# Fitting a nanobody to the helices of a DUF2605 protein

A tryptophan, with its broad indole ring, stood among the helical residues that formed the binding site on a DUF2605 domain-containing protein from Cyanophyceae. The binder was a nanobody (VHH), numbered here sequentially along its chain rather than by an antibody scheme. All structures and binding effects were computed, and none was measured.

Target sequence: MNNSELLKQVLDPLLEDYHYWFDRSQELLESGPLEVISAADQSQLLAQVRDAQAELRAAESLYRLSENEVGIDPKLMAKWHRLLMACADLGLKYRQHRYPAE

Starting nanobody: EVQLVESGGGLVQPGGSLRLSCAASGYTFSTYTMGWYRQAPGKGREFVAAIYTRGITFYADSVKGRFTISRDNSKNTVYLQMNSLRAEDTAVYYCAAFNMGGGGDLYWGQGTQVTVSS

Predicted complex (target, then binder):
Amino acid sequence: MNNSELLKQVLDPLLEDYHYWFDRSQELLESGPLEVISAADQSQLLAQVRDAQAELRAAESLYRLSENEVGIDPKLMAKWHRLLMACADLGLKYRQHRYPAE
Amino acid sequence: EVQLVESGGGLVQPGGSLRLSCAASGYTFSTYTMGWYRQAPGKGREFVAAIYTRGITFYADSVKGRFTISRDNSKNTVYLQMNSLRAEDTAVYYCAAFNMGGGGDLYWGQGTQVTVSS
């Protein structure tokens, strides 16, 4: 397996997951006031998600144009991971607030 | 249902080392991105390290070079090796599991205390 094929095997599923979860995060943050976070913090988080989506598209374009030879900066991916976890935790808090359970 | 149980915390001197473990039970461990987060008193929970299902790792800048995350899928366990510990590493450490390959479920452990003090 050459380097391009190995990189594709690792990155393609990860890129698909980033797109999916940024899209779901955007939908949550745009659905209205979440009440578990201030309106200012919610607006800032939404801006960060939109910036990450733009970064993802740009990095993916370069990756695809290079026929999977050029990878993606691990620091950028770590930033995306941290942002997605913040959004997932917010979603969990929101659901727990709205539907408190035993 | 996924349950996460952290262990390995304790009191250690500055410069010392600890190894945290997080044992997962329940659904398929291999589809989860695993991570460590920490919370110091009066502060928000902050990212420490994460490991993707295929082994890609990410670290907070404050721990890079000192901490190592690893996973053993055969034991459904994720580890955090913490070296060169500092007072500012004092926190409750939480294990997290996020199913990036489906569902979108996020699970948190109960936490294990790490105290770095002379």

In the starting model, the nanobody met the target through CDR2, CDR3 and the framework residues Y37, F47 and W108. Each trial changed the working design, meaning the best design up to that point, and was compared with it.

## 1. Positions 98 and 104

Two CDR3 changes came together: F to H at position 98 and G to I at position 104. F98 had rested against target W21, M85 and A88, while G104 only grazed W21. For this mutant, predicted binding was greatly diminished.

No reliable placement on the target emerged. Histidine may have been too polar for that hydrophobic patch, or isoleucine may have restricted the loop.

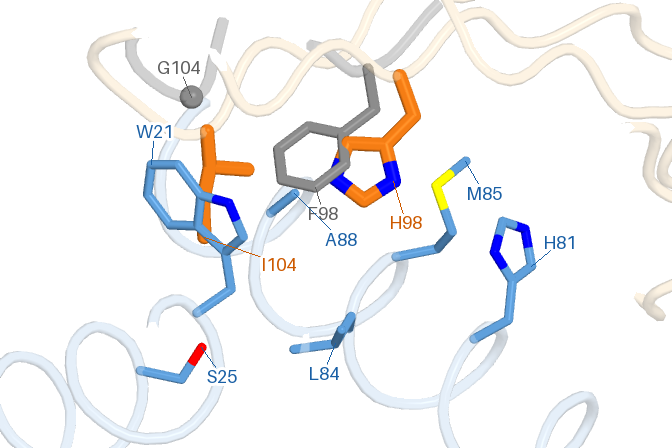
F to H at position 98 and G to I at position 104 near target W21, H81, L84, M85 and A88, with old side chains gray, new ones orange and target residues blue. These views use one predicted model apiece and draw its polar contacts as dashes; the text goes by what most predictions agree on, which may be fewer bonds.

## 2. Position 59

The change was Y to K at position 59, in CDR2, where the tyrosine had brushed target R82. Placed in the working design, it shifted predicted binding very unfavorably.

The modelled arrangement became uncertain. So faint an original contact did not explain the loss.

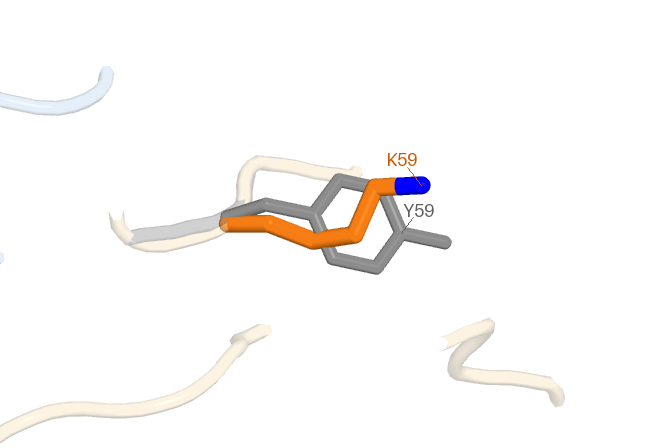
Y to K at position 59, laid onto the earlier pose, with no target residue close enough to draw.

## 3. Position 99

N to H at position 99 replaced a CDR3 residue that had hardly reached target W21. When it was introduced, the complex was predicted to be much weaker.

No trustworthy pose was found. The asparagine may have helped shape the loop, but its contacts offered no explanation.

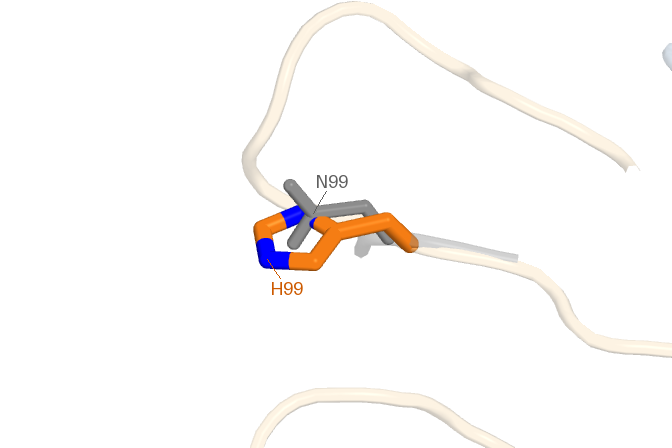
N to H at position 99, with no target residue near enough to show.

## 4. Positions 54 and 58

R to K at position 54 accompanied F to S at position 58, both in CDR2. R54 had skimmed target Q9 and V10, and F58 had lain against M77, A78 and H81. The mutant's predicted binding fell sharply.

Its position on the target was unresolved. Serine would have left a largely nonpolar patch uncovered, a plausible cause, although the lysine could also have contributed.

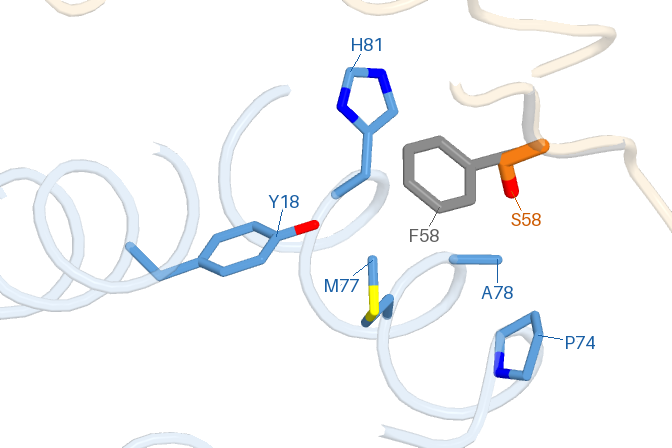
F to S at position 58, laid onto the earlier pose, beside target Y18, P74, M77, A78 and H81.

## 5. Position 59

Y to F at position 59 removed only the hydroxyl from the CDR2 residue that grazed target R82. In the working design, this moved predicted binding strongly in the unfavorable direction.

The complex could not be modelled with confidence. Since lysine and phenylalanine both fared poorly, the tyrosine may have supported the nanobody's own structure; its target contact explained neither result.

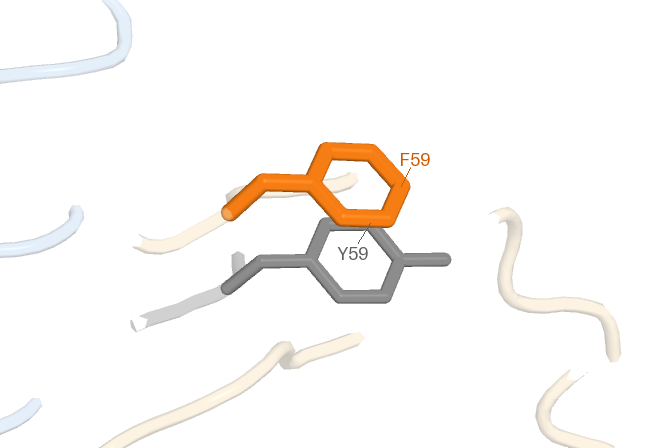
Y to F at position 59, with no target residue within drawing range.

## 6. Position 103

G to W at position 103 put a large ring on a CDR3 residue that had made only glancing contact with target W21. With it introduced, the predicted complex was far weaker.

No dependable pose remained. The indole may have crowded the site, or the loop may have needed glycine's freedom.

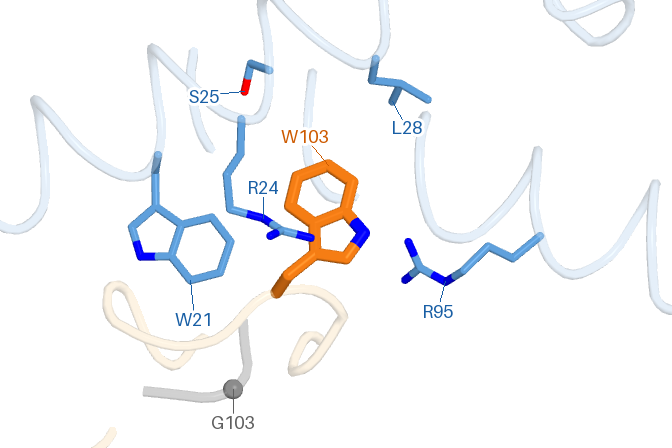
G to W at position 103, laid onto the earlier pose, near target W21, R24, S25, L28 and R95.

## 7. Positions 50 and 52

This trial combined A to F at position 50 with Y to Q at position 52, both in CDR2. A50 had touched target H81, while Y52 had leaned on L14 and hydrogen-bonded to D17. Computed binding of the mutant was heavily reduced.

The partners had no convincing arrangement. Crowding at 50 and loss of the ring at 52 were both possible causes.

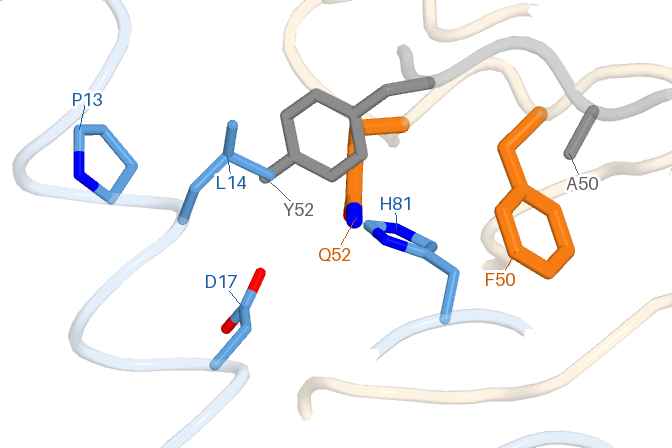
A to F at position 50 and Y to Q at position 52, with target P13, L14, D17 and H81.

## 8. Position 50

A to Y at position 50 was made alone, at the small CDR2 side chain facing target H81. It shifted the working design's predicted binding markedly for the worse.

Again the pose was uncertain. Together with the previous trial, this suggested that an aromatic ring was too large for the space beside H81.

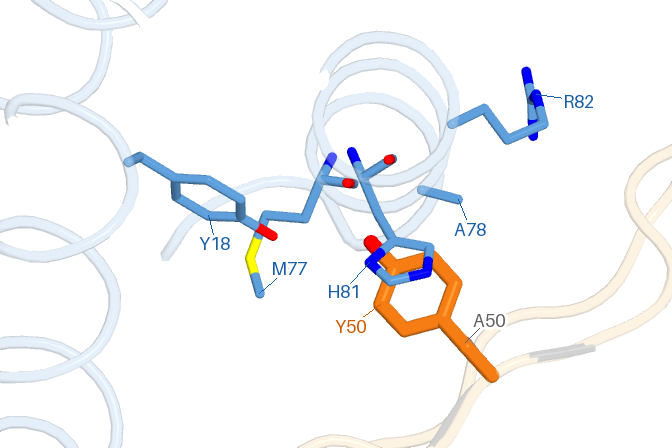
A to Y at position 50, laid onto the earlier pose, among target Y18, M77, A78, H81 and R82.

## 9. Positions 99 and 102

N to D at position 99 was paired with G to P at position 102. Both original CDR3 residues had lightly brushed target W21. When the pair was introduced, the complex was predicted to be weaker.

No reliable pose resulted. The new charge or proline's rigid backbone could have disturbed the loop, and the trial did not separate them.

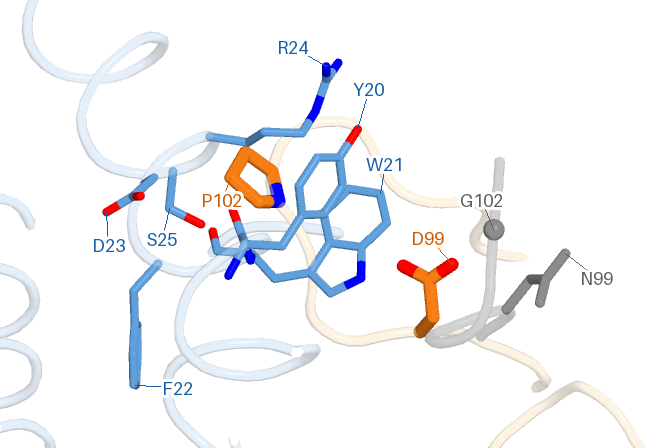
N to D at position 99 and G to P at position 102, laid onto the earlier pose, near target Y20, W21, D23 and R24.

## 10. Positions 101 and 104

The CDR3 changes were G to P at position 101 and G to N at position 104. G101 had grazed target D17, and G104 had grazed W21. This mutant's predicted binding dropped steeply.

Its placement was unclear. Glycine permits backbone angles that other residues resist, so either change may have distorted the loop.

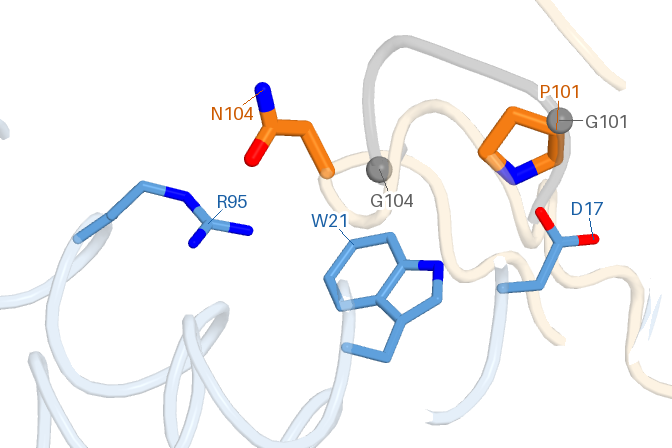
G to P at position 101 and G to N at position 104, with target D17, W21 and R95.

## 11. Position 102

G to R at position 102 added a long, positive side chain where CDR3 had scarcely met target W21. Placed in the working design, it shifted predicted binding very favorably, and it was carried forward.

R102 lay against target Y20. Binder F98 also gained contact with target L84, and binder M100 with L14. Arginine probably suited this edge because it could cover an aromatic ring near the acidic E16 and D17, without locking the backbone as proline would.

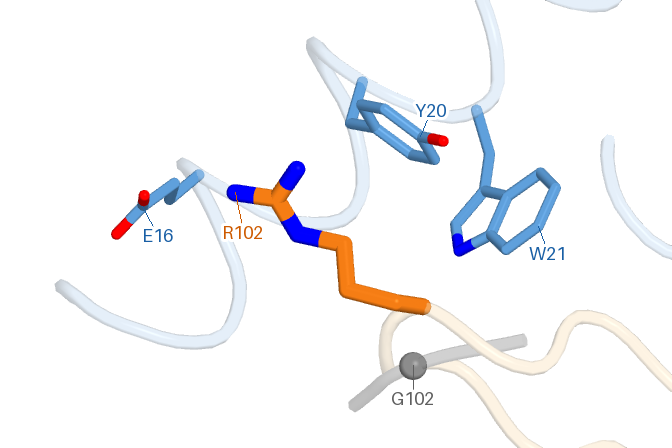
G to R at position 102, beside target E16, Y20 and W21.

## 12. Position 58

F to L at position 58 changed a CDR2 residue that, in the new working design, contacted target P74, M77 and A78. When it was introduced, the predicted complex was tighter, so leucine was kept.

L58 met target M77, A78 and H81. Binder R54 also reached target P13, and binder I56 reached M77. Unlike serine, leucine preserved a hydrophobic surface, and its smaller size may have let CDR2 settle more closely.

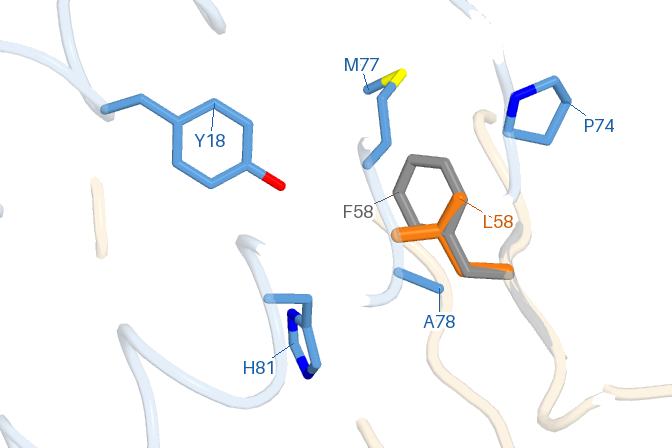
F to L at position 58, among target Y18, P74, M77, A78 and H81.

## 13. Position 100

The change was M to R at position 100, in CDR3. Methionine had nestled against target L14, D17, Y18 and L84, with a backbone hydrogen bond to W21. In the mutant, predicted binding was severely diminished.

R100 formed a salt bridge with D17 but lost the other contacts. Binder R102 lost Y20 and the salt bridge it had by then made with D17, and binder F98 lost L84. The arginines may have competed for one aspartate while a hydrophobic pocket went unfilled.

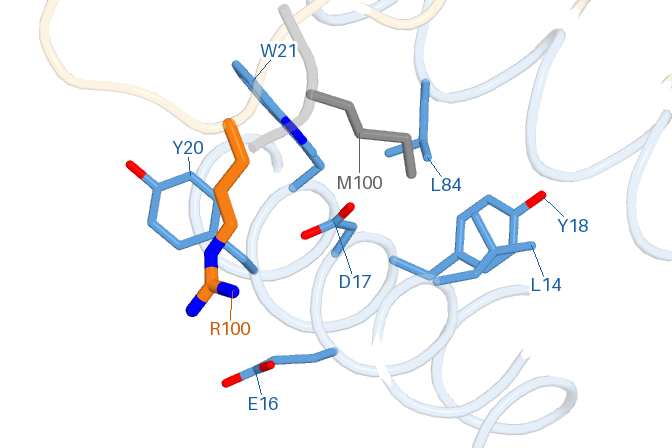
M to R at position 100, with target L14, D17, Y18, Y20, W21 and L84.

## 14. Positions 98 and 106

F to L at position 98 came with L to T at position 106, both in CDR3. F98 had covered target W21, L84, M85 and A88, and L106 had touched M85, A88 and D89. The pair shifted the working design's predicted binding very unfavorably.

L98 retained only M85, whereas T106 kept its neighbors and added a hydrogen bond to D89. Binder R102 lost its hold on target D17 and Y20. Reduced coverage at 98 seemed the likelier cause, though neither change was tested alone.

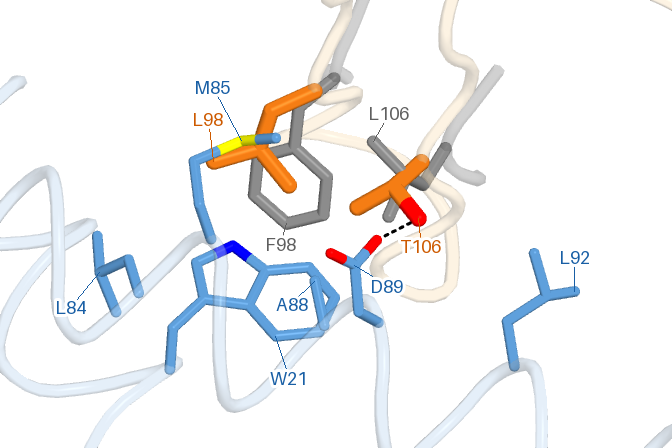
F to L at position 98 and L to T at position 106, with target W21, L84, M85, A88, D89 and L92.

## 15. Positions 50 and 98

A to V at position 50, in CDR2, was combined with F to W at position 98, in CDR3. A50 had touched target H81, and F98 had spanned W21, L84, M85 and A88. With both introduced, the complex was predicted to be tighter, and both were carried forward.

V50 stayed against H81, while W98 added H81 to the old ring's contacts. Binder Y52 gained target Y18, binder I56 exchanged M77 for L11 and L14, and binder L58 lost H81. Valine may have fitted where aromatic rings could not, and tryptophan may have filled the space between helices, but the credit belonged to the pair.

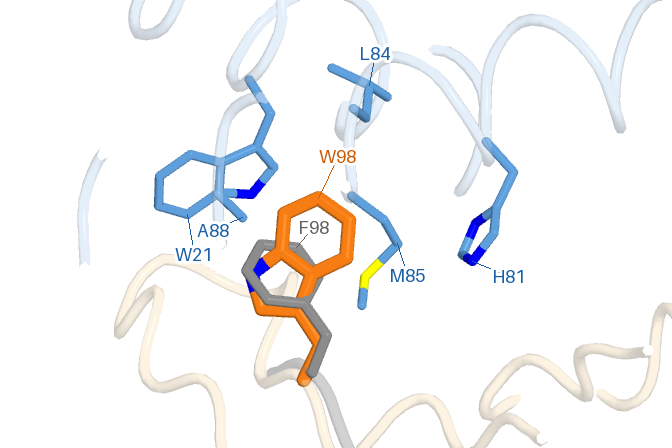
F to W at position 98, among target W21, H81, L84, M85 and A88.

## 16. Position 52

Y to M at position 52 replaced a CDR2 ring that now contacted target L14, Y18 and H81 and hydrogen-bonded to the latter two. The mutant's predicted binding was greatly diminished, and the tyrosine stayed.

M52 still touched L14 and H81 but lost Y18 and the hydrogen bonds. Binder Y37 lost its hydrogen bond to H81, binder F47 lost H81, and binder R54 lost V10, although binder W108 gained packing against D89. The site apparently favored a ring bearing a hydroxyl, which neither methionine nor glutamine supplied.

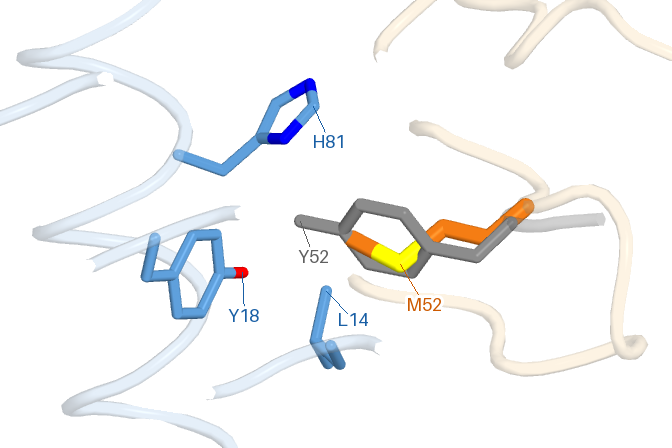
Y to M at position 52, with target L14, Y18 and H81.

## What the predictions favored

The best design came from trial 15, with a confidently modelled interface and far better predicted binding than the start. It carried A to V at position 50, F to L at position 58, F to W at position 98 and G to R at position 102.

Final nanobody: EVQLVESGGGLVQPGGSLRLSCAASGYTFSTYTMGWYRQAPGKGREFVAVIYTRGITLYADSVKGRFTISRDNSKNTVYLQMNSLRAEDTAVYYCAAWNMGRGGDLYWGQGTQVTVSS

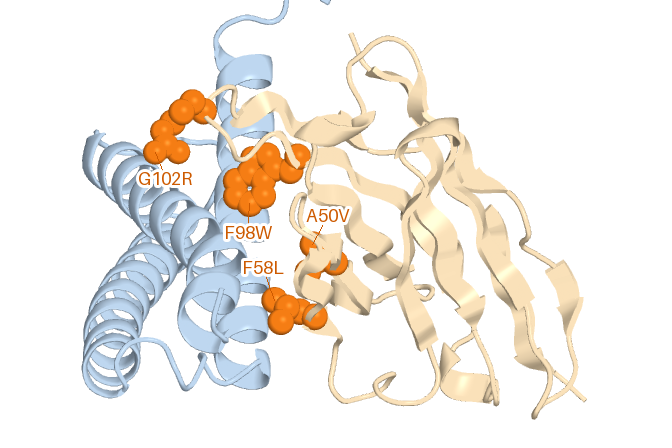
The final complex, with the target pale blue, the binder pale orange and side chains differing from the start as orange spheres.

At the center, the predictions favored a large aromatic at binder position 98 against target W21, H81, L84, M85 and A88, in company with a small hydrophobic residue at 50. They favored tyrosine at 52 for hydrogen bonds to Y18 and H81, and methionine at 100 beside L14, Y18 and W21. At the edges, they preferred leucine at 58 over M77 and A78, and arginine at 102 for D17 and Y20.

Unchanged binder residues completed the modelled interface: R54 and I56 near target V10, Y37 and F47 around H81, and L106 and W108 over M85 and D89.

The predictions disfavored aromatic bulk at binder position 50, arginine at 100, and the replacements tried for Y59, N99 and G103. Combinations that shrank the side chain at 98, placed serine at 58, put proline in CDR3 or replaced G104 also fared poorly. Overall, the models favored close hydrophobic packing, with polar contacts added where they cost none of it.